The target is a DMP19 family protein from Capnocytophaga, possibly a single domain of it.

Target sequence: MLPEIQLSEIQEKAKQEDPMEFLFVFINAYIDLERQGADLTVSQQSLLAFNDMFREIFNGGSIQLIMNGCGERVFLSPLAESLEKWGAYNIADIVRKGKVLYEIHKEEIEGADDISDEEFEEFYEKYPEFDDLDQDYCDFMDDTEDSENIKQYIWEHLDEFAQVKKQ

Its site is mostly helical, with aromatic residues (Phe24, Phe54, Phe58, Phe120, Tyr124), a loop at Gly60 and Gly61, and many acidic side chains. The starting design, a 76-residue minibinder, meets it mainly through helices 1 and 3.

Starting binder: SRLEEIRKQMERQQRYLAKRPRPQSEEEKEEAEEVVEEIVEESEGIEDENALDLLIARGVRELRRIKKKYEALAAQ

The two are predicted to dock like this:
Amino acid sequence: MLPEIQLSEIQEKAKQEDPMEFLFVFINAYIDLERQGADLTVSQQSLLAFNDMFREIFNGGSIQLIMNGCGERVFLSPLAESLEKWGAYNIADIVRKGKVLYEIHKEEIEGADDISDEEFEEFYEKYPEFDDLDQDYCDFMDDTEDSENIKQYIWEHLDEFAQVKKQ
Amino acid sequence: SRLEEIRKQMERQQRYLAKRPRPQSEEEKEEAEEVVEEIVEESEGIEDENALDLLIARGVRELRRIKKKYEALAAQ
């Protein structure tokens, strides 16, 4: 289902320095559609999974992402393929590497729900590869190349992402 | 309060980063604490959740940049 989005809002957010401003226009609409029980396309679900990565990794890293139950949508979906289609090759590589770690450790990490900060920190000491993944993600998001490429793809294929309205 | 929640979140990130892979120097710790205080101060009056998420992400990017800076200095 394609949400209706005002062209003026898309244009305004496209002017912002951080490409995430533009992406949030679509992400917010898809969150609302999902809450309403609407069917989401692969592209819409992939953008929601990209948002899961952004919010969770910058909030508490990839271990928090897994612990909060986002691992299935991020690592076991077509997200990496969607990102490659959109030109976000560096983040797609992060997703593929994270899938390996997720499949090895998910039962332990998901089973540790509602733990102390100290217990959470011990996961990073035990499995430091997650911190390496988080650092690489942060570096690529700081560069903005991948998020800018996603923005450009959406801008060039607006009909895939929304029913754009002119007022 | 909302400011208290943001401070706790940023301090959690700082503490978490400080434990790996090496002990944080006093200079690095002071730089990281300045980032935390700046993010908390900038968050005052922001009610939009997306804007807060972007602000927090900027703070975490700065904390990781500081970590990399001091890792590079330690390697010289």
């Amino acid at each position: 289902m394609l949400p209706e989005i005002q062209l003026s809002e898309i244009q305004e957010k496209a002017k912002q320095e951080d490409p995430m401003e533009f992406l949030f226009v679509f992400i917010n609409a898809y969150i609302d559609l999902e809450r309403q029980g609407a069917d989401l396309t692969v592209s819409q679900q992939s953008l929601l999974a990209f948002n899961d990565m952004f919010r969770e990794i910058f909030n508490g890293g990839s271990i928090q992402l897994i612990m909060n139950g986002c691992g299935e949508r991020v690592f076991l979906s077509p997200l990496a393929e969607s990102l490659e289609k959109w030109g976000a090759y560096n983040i797609a590589d992060i997703v593929r590497k994270g899938k390996v770690l997720y499949e090895i450790h998910k039962e332990e990490i998901e089973g540790a729900d509602d733990i102390s900060d100290e217990e959470f920190e011990e996961f990073y000491e035990k499995y430091p590869e997650f911190d390496d993944l988080d650092q690489d993600y942060c570096d690529f998001m700081d560069d903005t190349e991948d998020s800018e490429n996603i923005k450009q793809y959406i801008w060039e294929h607006l009909d895939e992402f929304a029913q754009v309205k002119k007022q | 309060s909302r400011l208290e929640e943001i401070r706790k979140q940023m301090e959690r990130q700082q503490r978490y980063l400080a434990k790996r892979p090496r002990p944080q120097s006093e200079e690095e710790k002071e730089e990281a604490e300045e980032v935390v205080e700046e993010i908390v101060e900038e968050s005052e009056g922001i009610e939009d959740e997306n804007a807060l998420d972007l602000l927090i992400a900027r703070g975490v990017r700065e904390l990781r940049r500081i970590k990399k800076k001091y890792e590079a200095l330690a390697a010289q």

All structures and outcomes here are computed, not measured. Substitutions are always in the binder, and each trial is compared with the parent sequence, the best design so far.

## Trial 1: position 60

Q: What does Val60Thr do in helix 3?

A: It ranks higher and is carried forward. Like valine, threonine packs against target Phe58, but its hydroxyl adds a hydrogen bond to that residue's backbone, which probably explains the gain. Binder Gln9 also gains a hydrogen bond to target Asn59.

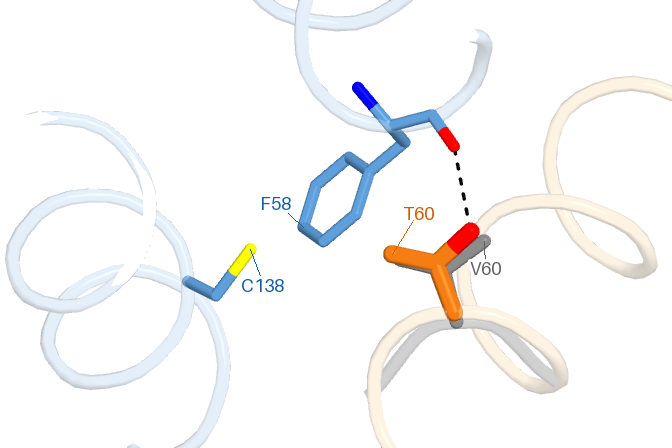
Val60Thr beside target Phe58 and Cys138, with the old side chain gray, the new one orange and target residues blue. Each close-up shows one of several predicted models, with close polar atoms joined by dashes; a bond that most other predictions lack is treated as absent in the text.

## Trial 2: positions 19 and 65

Q: How does Lys19Arg/Arg65Tyr fare?

A: Predicted binding is reduced. In helix 1, Arg19 keeps lysine's salt bridge to target Glu121 and adds one to Glu125. Position 65, in helix 3, has no lasting target contact either way. These contacts do not explain the decline.

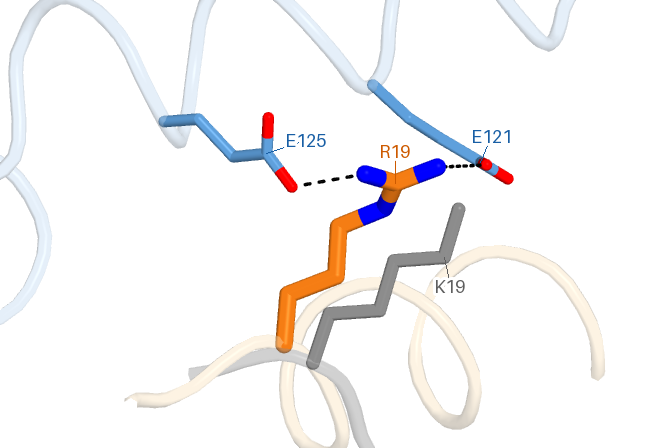
Lys19Arg with target Glu121 and Glu125.

## Trial 3: position 9

Q: What follows from Gln9Arg in helix 1?

A: Predicted binding is essentially unchanged, and the parent sequence stays. Glutamine hydrogen-bonds to and rests against target Asn59, whereas arginine only grazes it, so this contact seems dispensable.

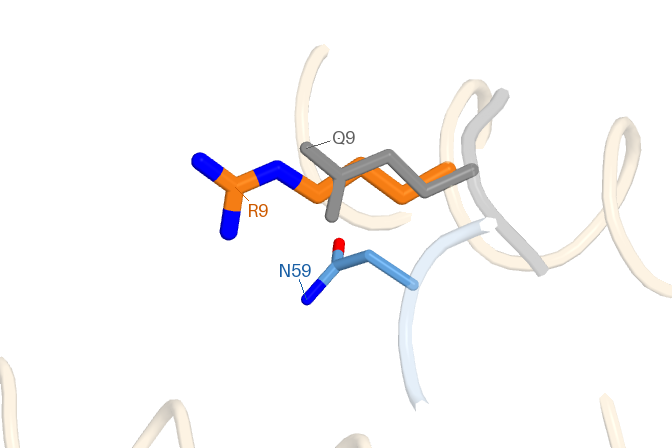
Gln9Arg with target Asn59.

## Trial 4: position 50

Q: What is the effect of Asn50Asp in helix 3?

A: It is expected to hurt. Both side chains lie against target Phe24 and hydrogen-bond to Asn28, though binder Asp53 loses its packing against target Arg55. The added negative charge may be unwelcome on so acidic a target.

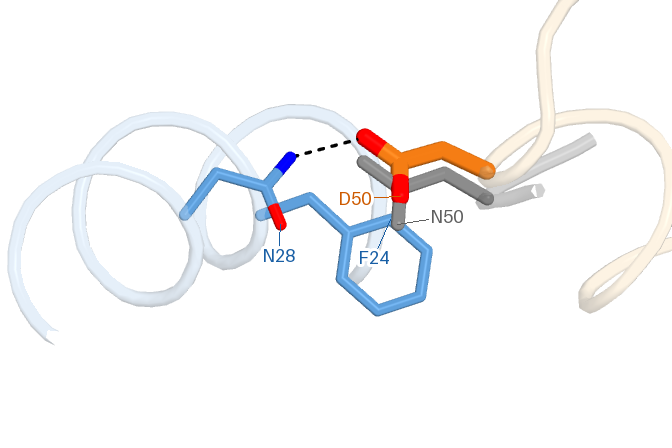
Asn50Asp with target Phe24 and Asn28.

## Trial 5: position 13

Q: How does Gln13Arg in helix 1 compare?

A: It ranks far lower. Glutamine hydrogen-bonds to the backbone of target Phe58 and packs against Asn59, while arginine merely brushes Ile57, Gly60 and Gly61. A long, charged side chain appears to settle poorly on this uncharged patch.

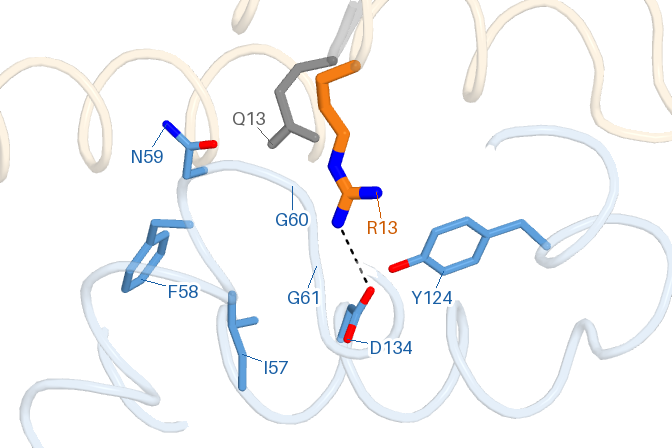
Gln13Arg with target Ile57, Phe58, Asn59, Gly60 and Gly61.

## Trial 6: positions 61 and 64

Q: What happens with Arg61His/Arg64Pro in helix 3?

A: Predicted binding is sharply reduced, and the binder cannot be placed reliably. In the parent sequence, Arg61 packs against target Phe58 and pairs with Asp142, while Arg64 pairs with Asp131 and hydrogen-bonds to Gln135. Both positive charges go, and proline may distort the helix, but the effects cannot be separated.

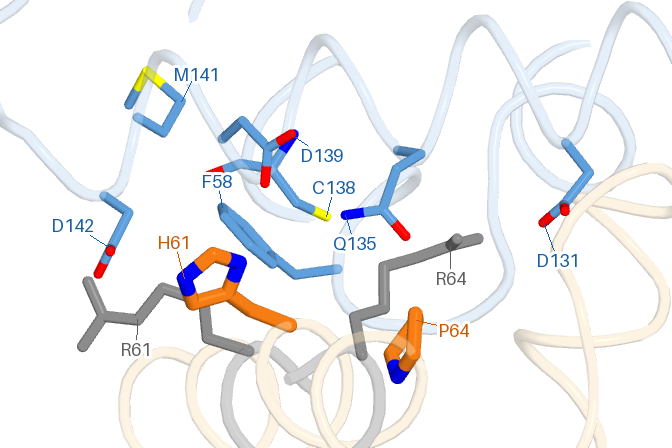
Arg61His/Arg64Pro laid onto the earlier design's pose, with target Phe58, Asp131, Gln135 and Asp142.

## Trial 7: positions 12 and 60

Q: Where does Arg12Pro/Thr60Ile rank?

A: It ranks much lower. Proline, in helix 1, loses arginine's hydrogen bond to target Gln64 and its packing against Phe120. Isoleucine still touches target Phe58 but cannot bond to its backbone. The pose shifts, and either substitution could be responsible.

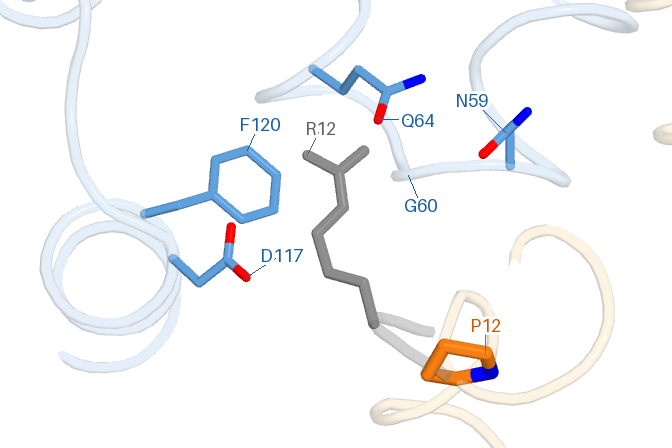
Arg12Pro with target Gln64, Asp117 and Phe120.

## Trial 8: position 50

Q: What does Asn50Val do?

A: The variant is inferior by the score. Asparagine's contacts with target Phe24 and Asn28 disappear, and in a shifted pose valine only skims Ile31, Arg35 and Arg55. Its side chain cannot hydrogen-bond, which may loosen this end of helix 3.

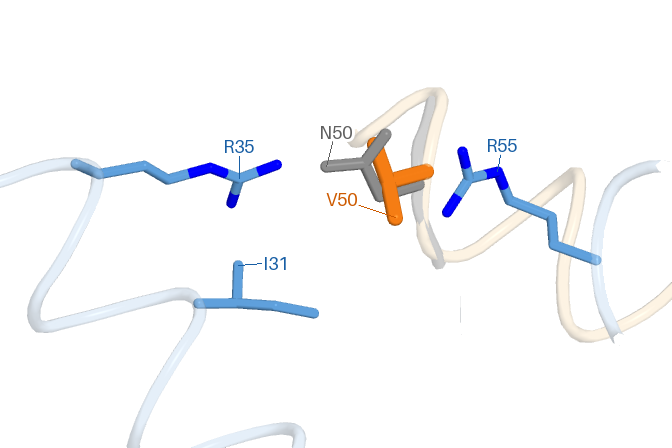
Asn50Val with target Ile31, Arg35 and Arg55, the old binder laid onto the new pose.

## Trial 9: positions 50 and 65

Q: How does Asn50Ser/Arg65Tyr turn out?

A: The pair is expected to hurt considerably. Serine keeps the contacts with target Phe24 and Asn28, and position 65 again makes no steady contact, leaving the drop unexplained. Arg65Tyr also appears in trial 2, but neither trial isolates it.

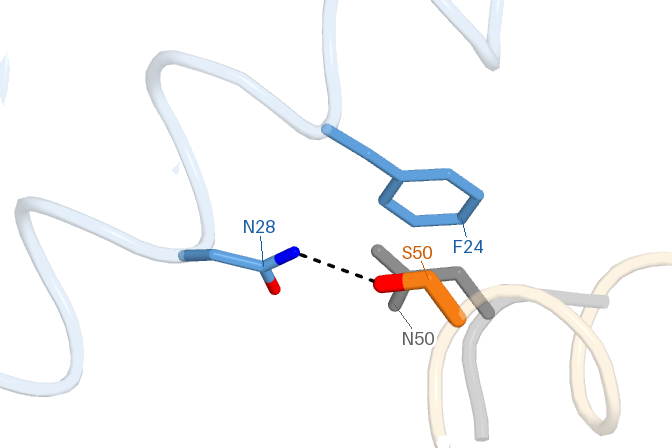
Asn50Ser with target Phe24 and Asn28.

## Trial 10: position 60

Q: What does Thr60Ile do alone?

A: Predicted binding is greatly reduced. Packing against target Phe58 remains, but the backbone hydrogen bond is gone. As with valine, a purely hydrophobic side chain seems insufficient, and this substitution could account for much of the loss in trial 7.

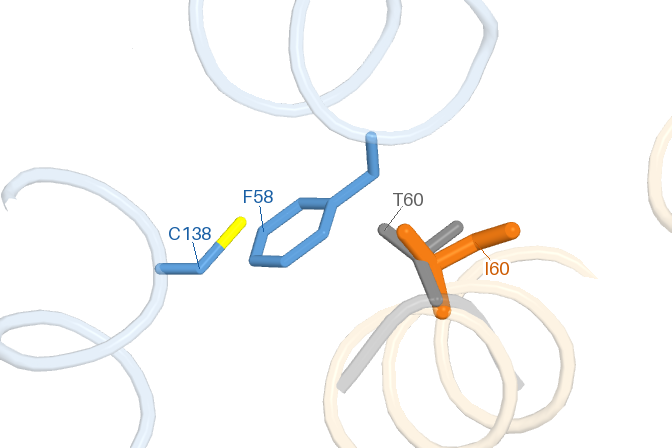
Thr60Ile with target Phe58 and Cys138.

## Trial 11: positions 61 and 67

Q: What comes of Arg61Met/Lys67Arg in helix 3?

A: The pair is superior by the score and joins the parent sequence. Methionine gives up the salt bridge to target Asp142 but still packs against it and Phe58, and now reaches Met141. Arg67 keeps lysine's salt bridge to target Asp131 and adds a hydrogen bond to Gln135. Either the hydrophobic packing or the extra bond may be helping.

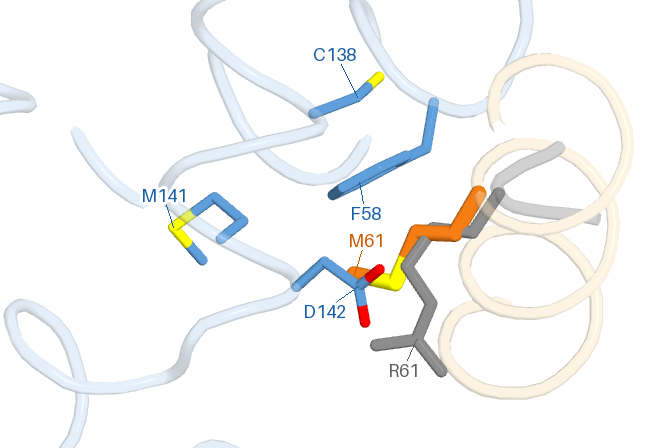
Arg61Met with target Phe58, Cys138, Met141 and Asp142.

## Trial 12: position 60

Q: How does Thr60Trp compare?

A: It ranks far lower. Tryptophan lies against target Phe58 without threonine's backbone hydrogen bond, and binder Tyr16 loses its packing against target Phe120. Extra bulk apparently cannot replace the hydroxyl.

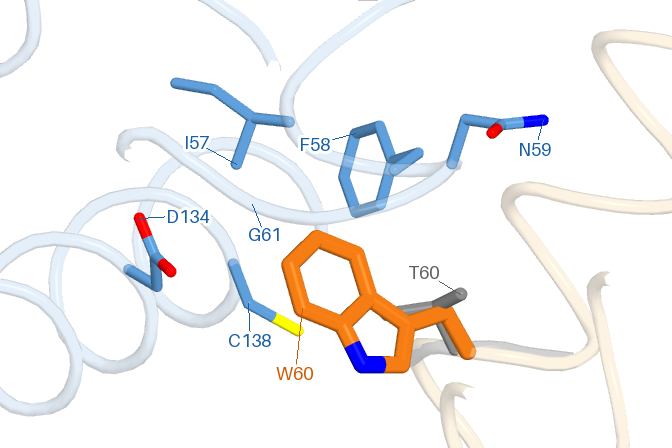
Thr60Trp with target Ile57, Phe58, Asn59 and Cys138.

## Trial 13: position 57

Q: What is the effect of Ala57Pro in helix 3?

A: It is expected to hurt badly. Alanine sits against target Phe54 and Phe58. With proline the pose shifts, and this position leaves Phe58 to touch Phe24, Phe54 and Arg55. Proline lacks a backbone amide hydrogen and probably disturbs the helix.

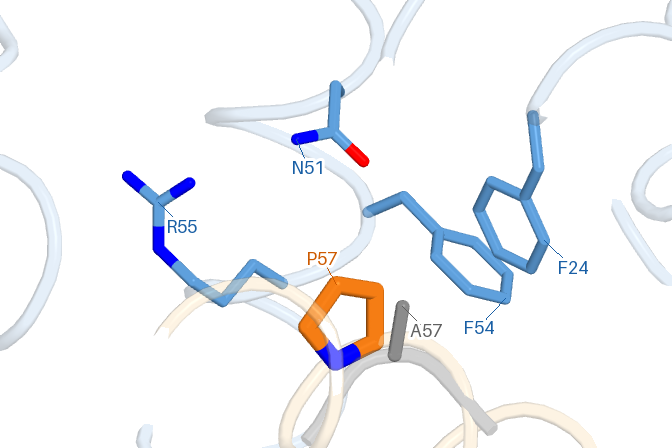
Ala57Pro with target Phe24, Phe54 and Arg55, the old binder laid onto the new pose.

## Trial 14: position 13

Q: What happens with Gln13Tyr?

A: Predicted binding is improved, and tyrosine is kept. Glutamine's hydrogen bond to the target Phe58 backbone is lost, but the ring packs across target Phe58, Asn59, Gly60, Gly61, Phe120 and Tyr124. A flat, neutral ring seems to fill this patch in a way arginine does not. Binder Gln9 meanwhile moves from target Asn59 to Gln64.

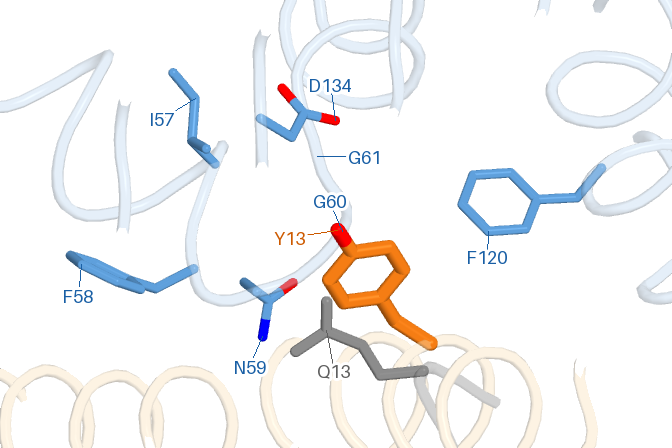
Gln13Tyr with target Phe58, Asn59, Gly60, Gly61 and Phe120.

## Trial 15: position 50

Q: How does Asn50Asp fare in the current parent sequence?

A: It is far inferior by the score. The binder adopts a different pose, with aspartate away from target Phe24 and Asn28, against Ile31 and Arg35 and near the like-charged Glu34. As in trial 4, the negative charge may be the problem.

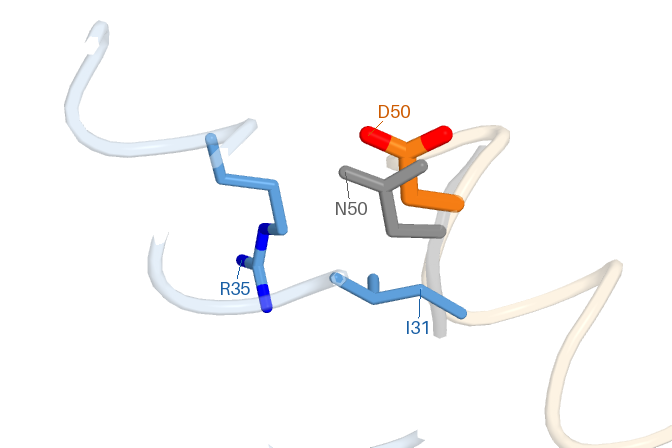
Asn50Asp with target Ile31 and Arg35, the old binder laid onto the new pose.

## Trial 16: positions 50 and 60

Q: Where does Asn50Gly/Thr60Trp rank?

A: It ranks much lower, with no dependable pose. The side chains that hydrogen-bond to target Asn28 and the Phe58 backbone are both replaced. Thr60Trp alone ranks far lower in trial 12, so glycine's share is unknown.

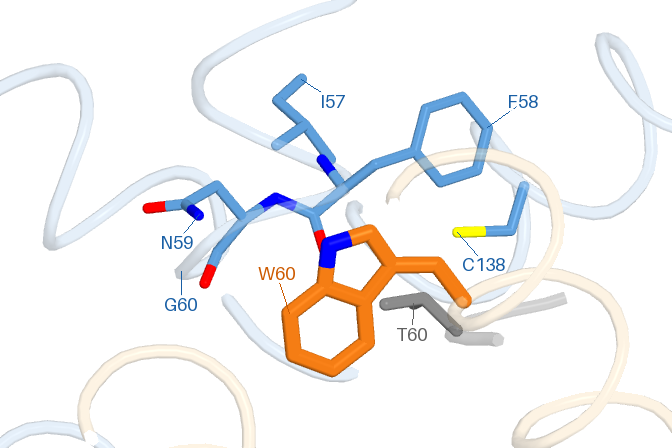
Thr60Trp, in the variant laid onto the earlier design's pose, with target Ile57, Phe58, Asn59 and Cys138.

## What this target wants

The best design comes from trial 14. It carries Gln13Tyr/Val60Thr/Arg61Met/Lys67Arg and ranks far higher than the start, with a confidently predicted interface.

Final binder: SRLEEIRKQMERYQRYLAKRPRPQSEEEKEEAEEVVEEIVEESEGIEDENALDLLIARGTMELRRIRKKYEALAAQ

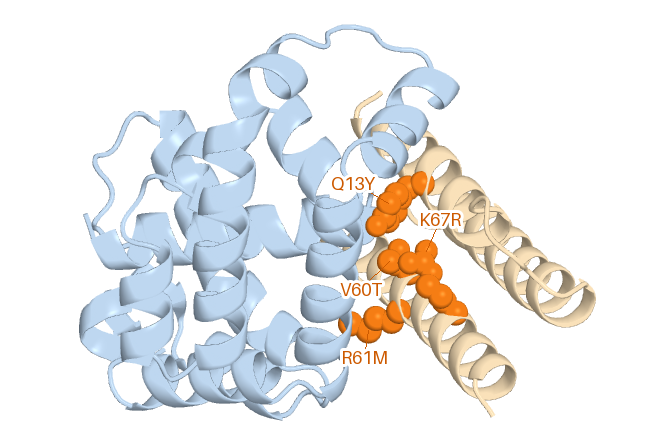
The final complex, with the target pale blue, the binder pale orange and side chains that differ from the start as orange spheres.

The predictions favor a binder that surrounds target Phe58, with an aromatic ring at position 13, alanine at 57 and threonine at 60, small and able to hydrogen-bond to the target backbone. Neutral Asn50 is preferred beside target Phe24 and Asn28, and Met61 and Arg67 are favored as a pair. In the final model, binder Leu54 covers hydrophobic target residues, while Lys19, Arg20, Arg64, Arg65, Arg67 and Lys68 pair with acidic ones, though most of these are never varied alone.

The predictions argue against aspartate or valine at binder position 50, hydrophobic replacements for Thr60, arginine at 13 and proline in the contacting helices, most clearly at 57. An extra salt bridge is no guarantee of better predicted binding.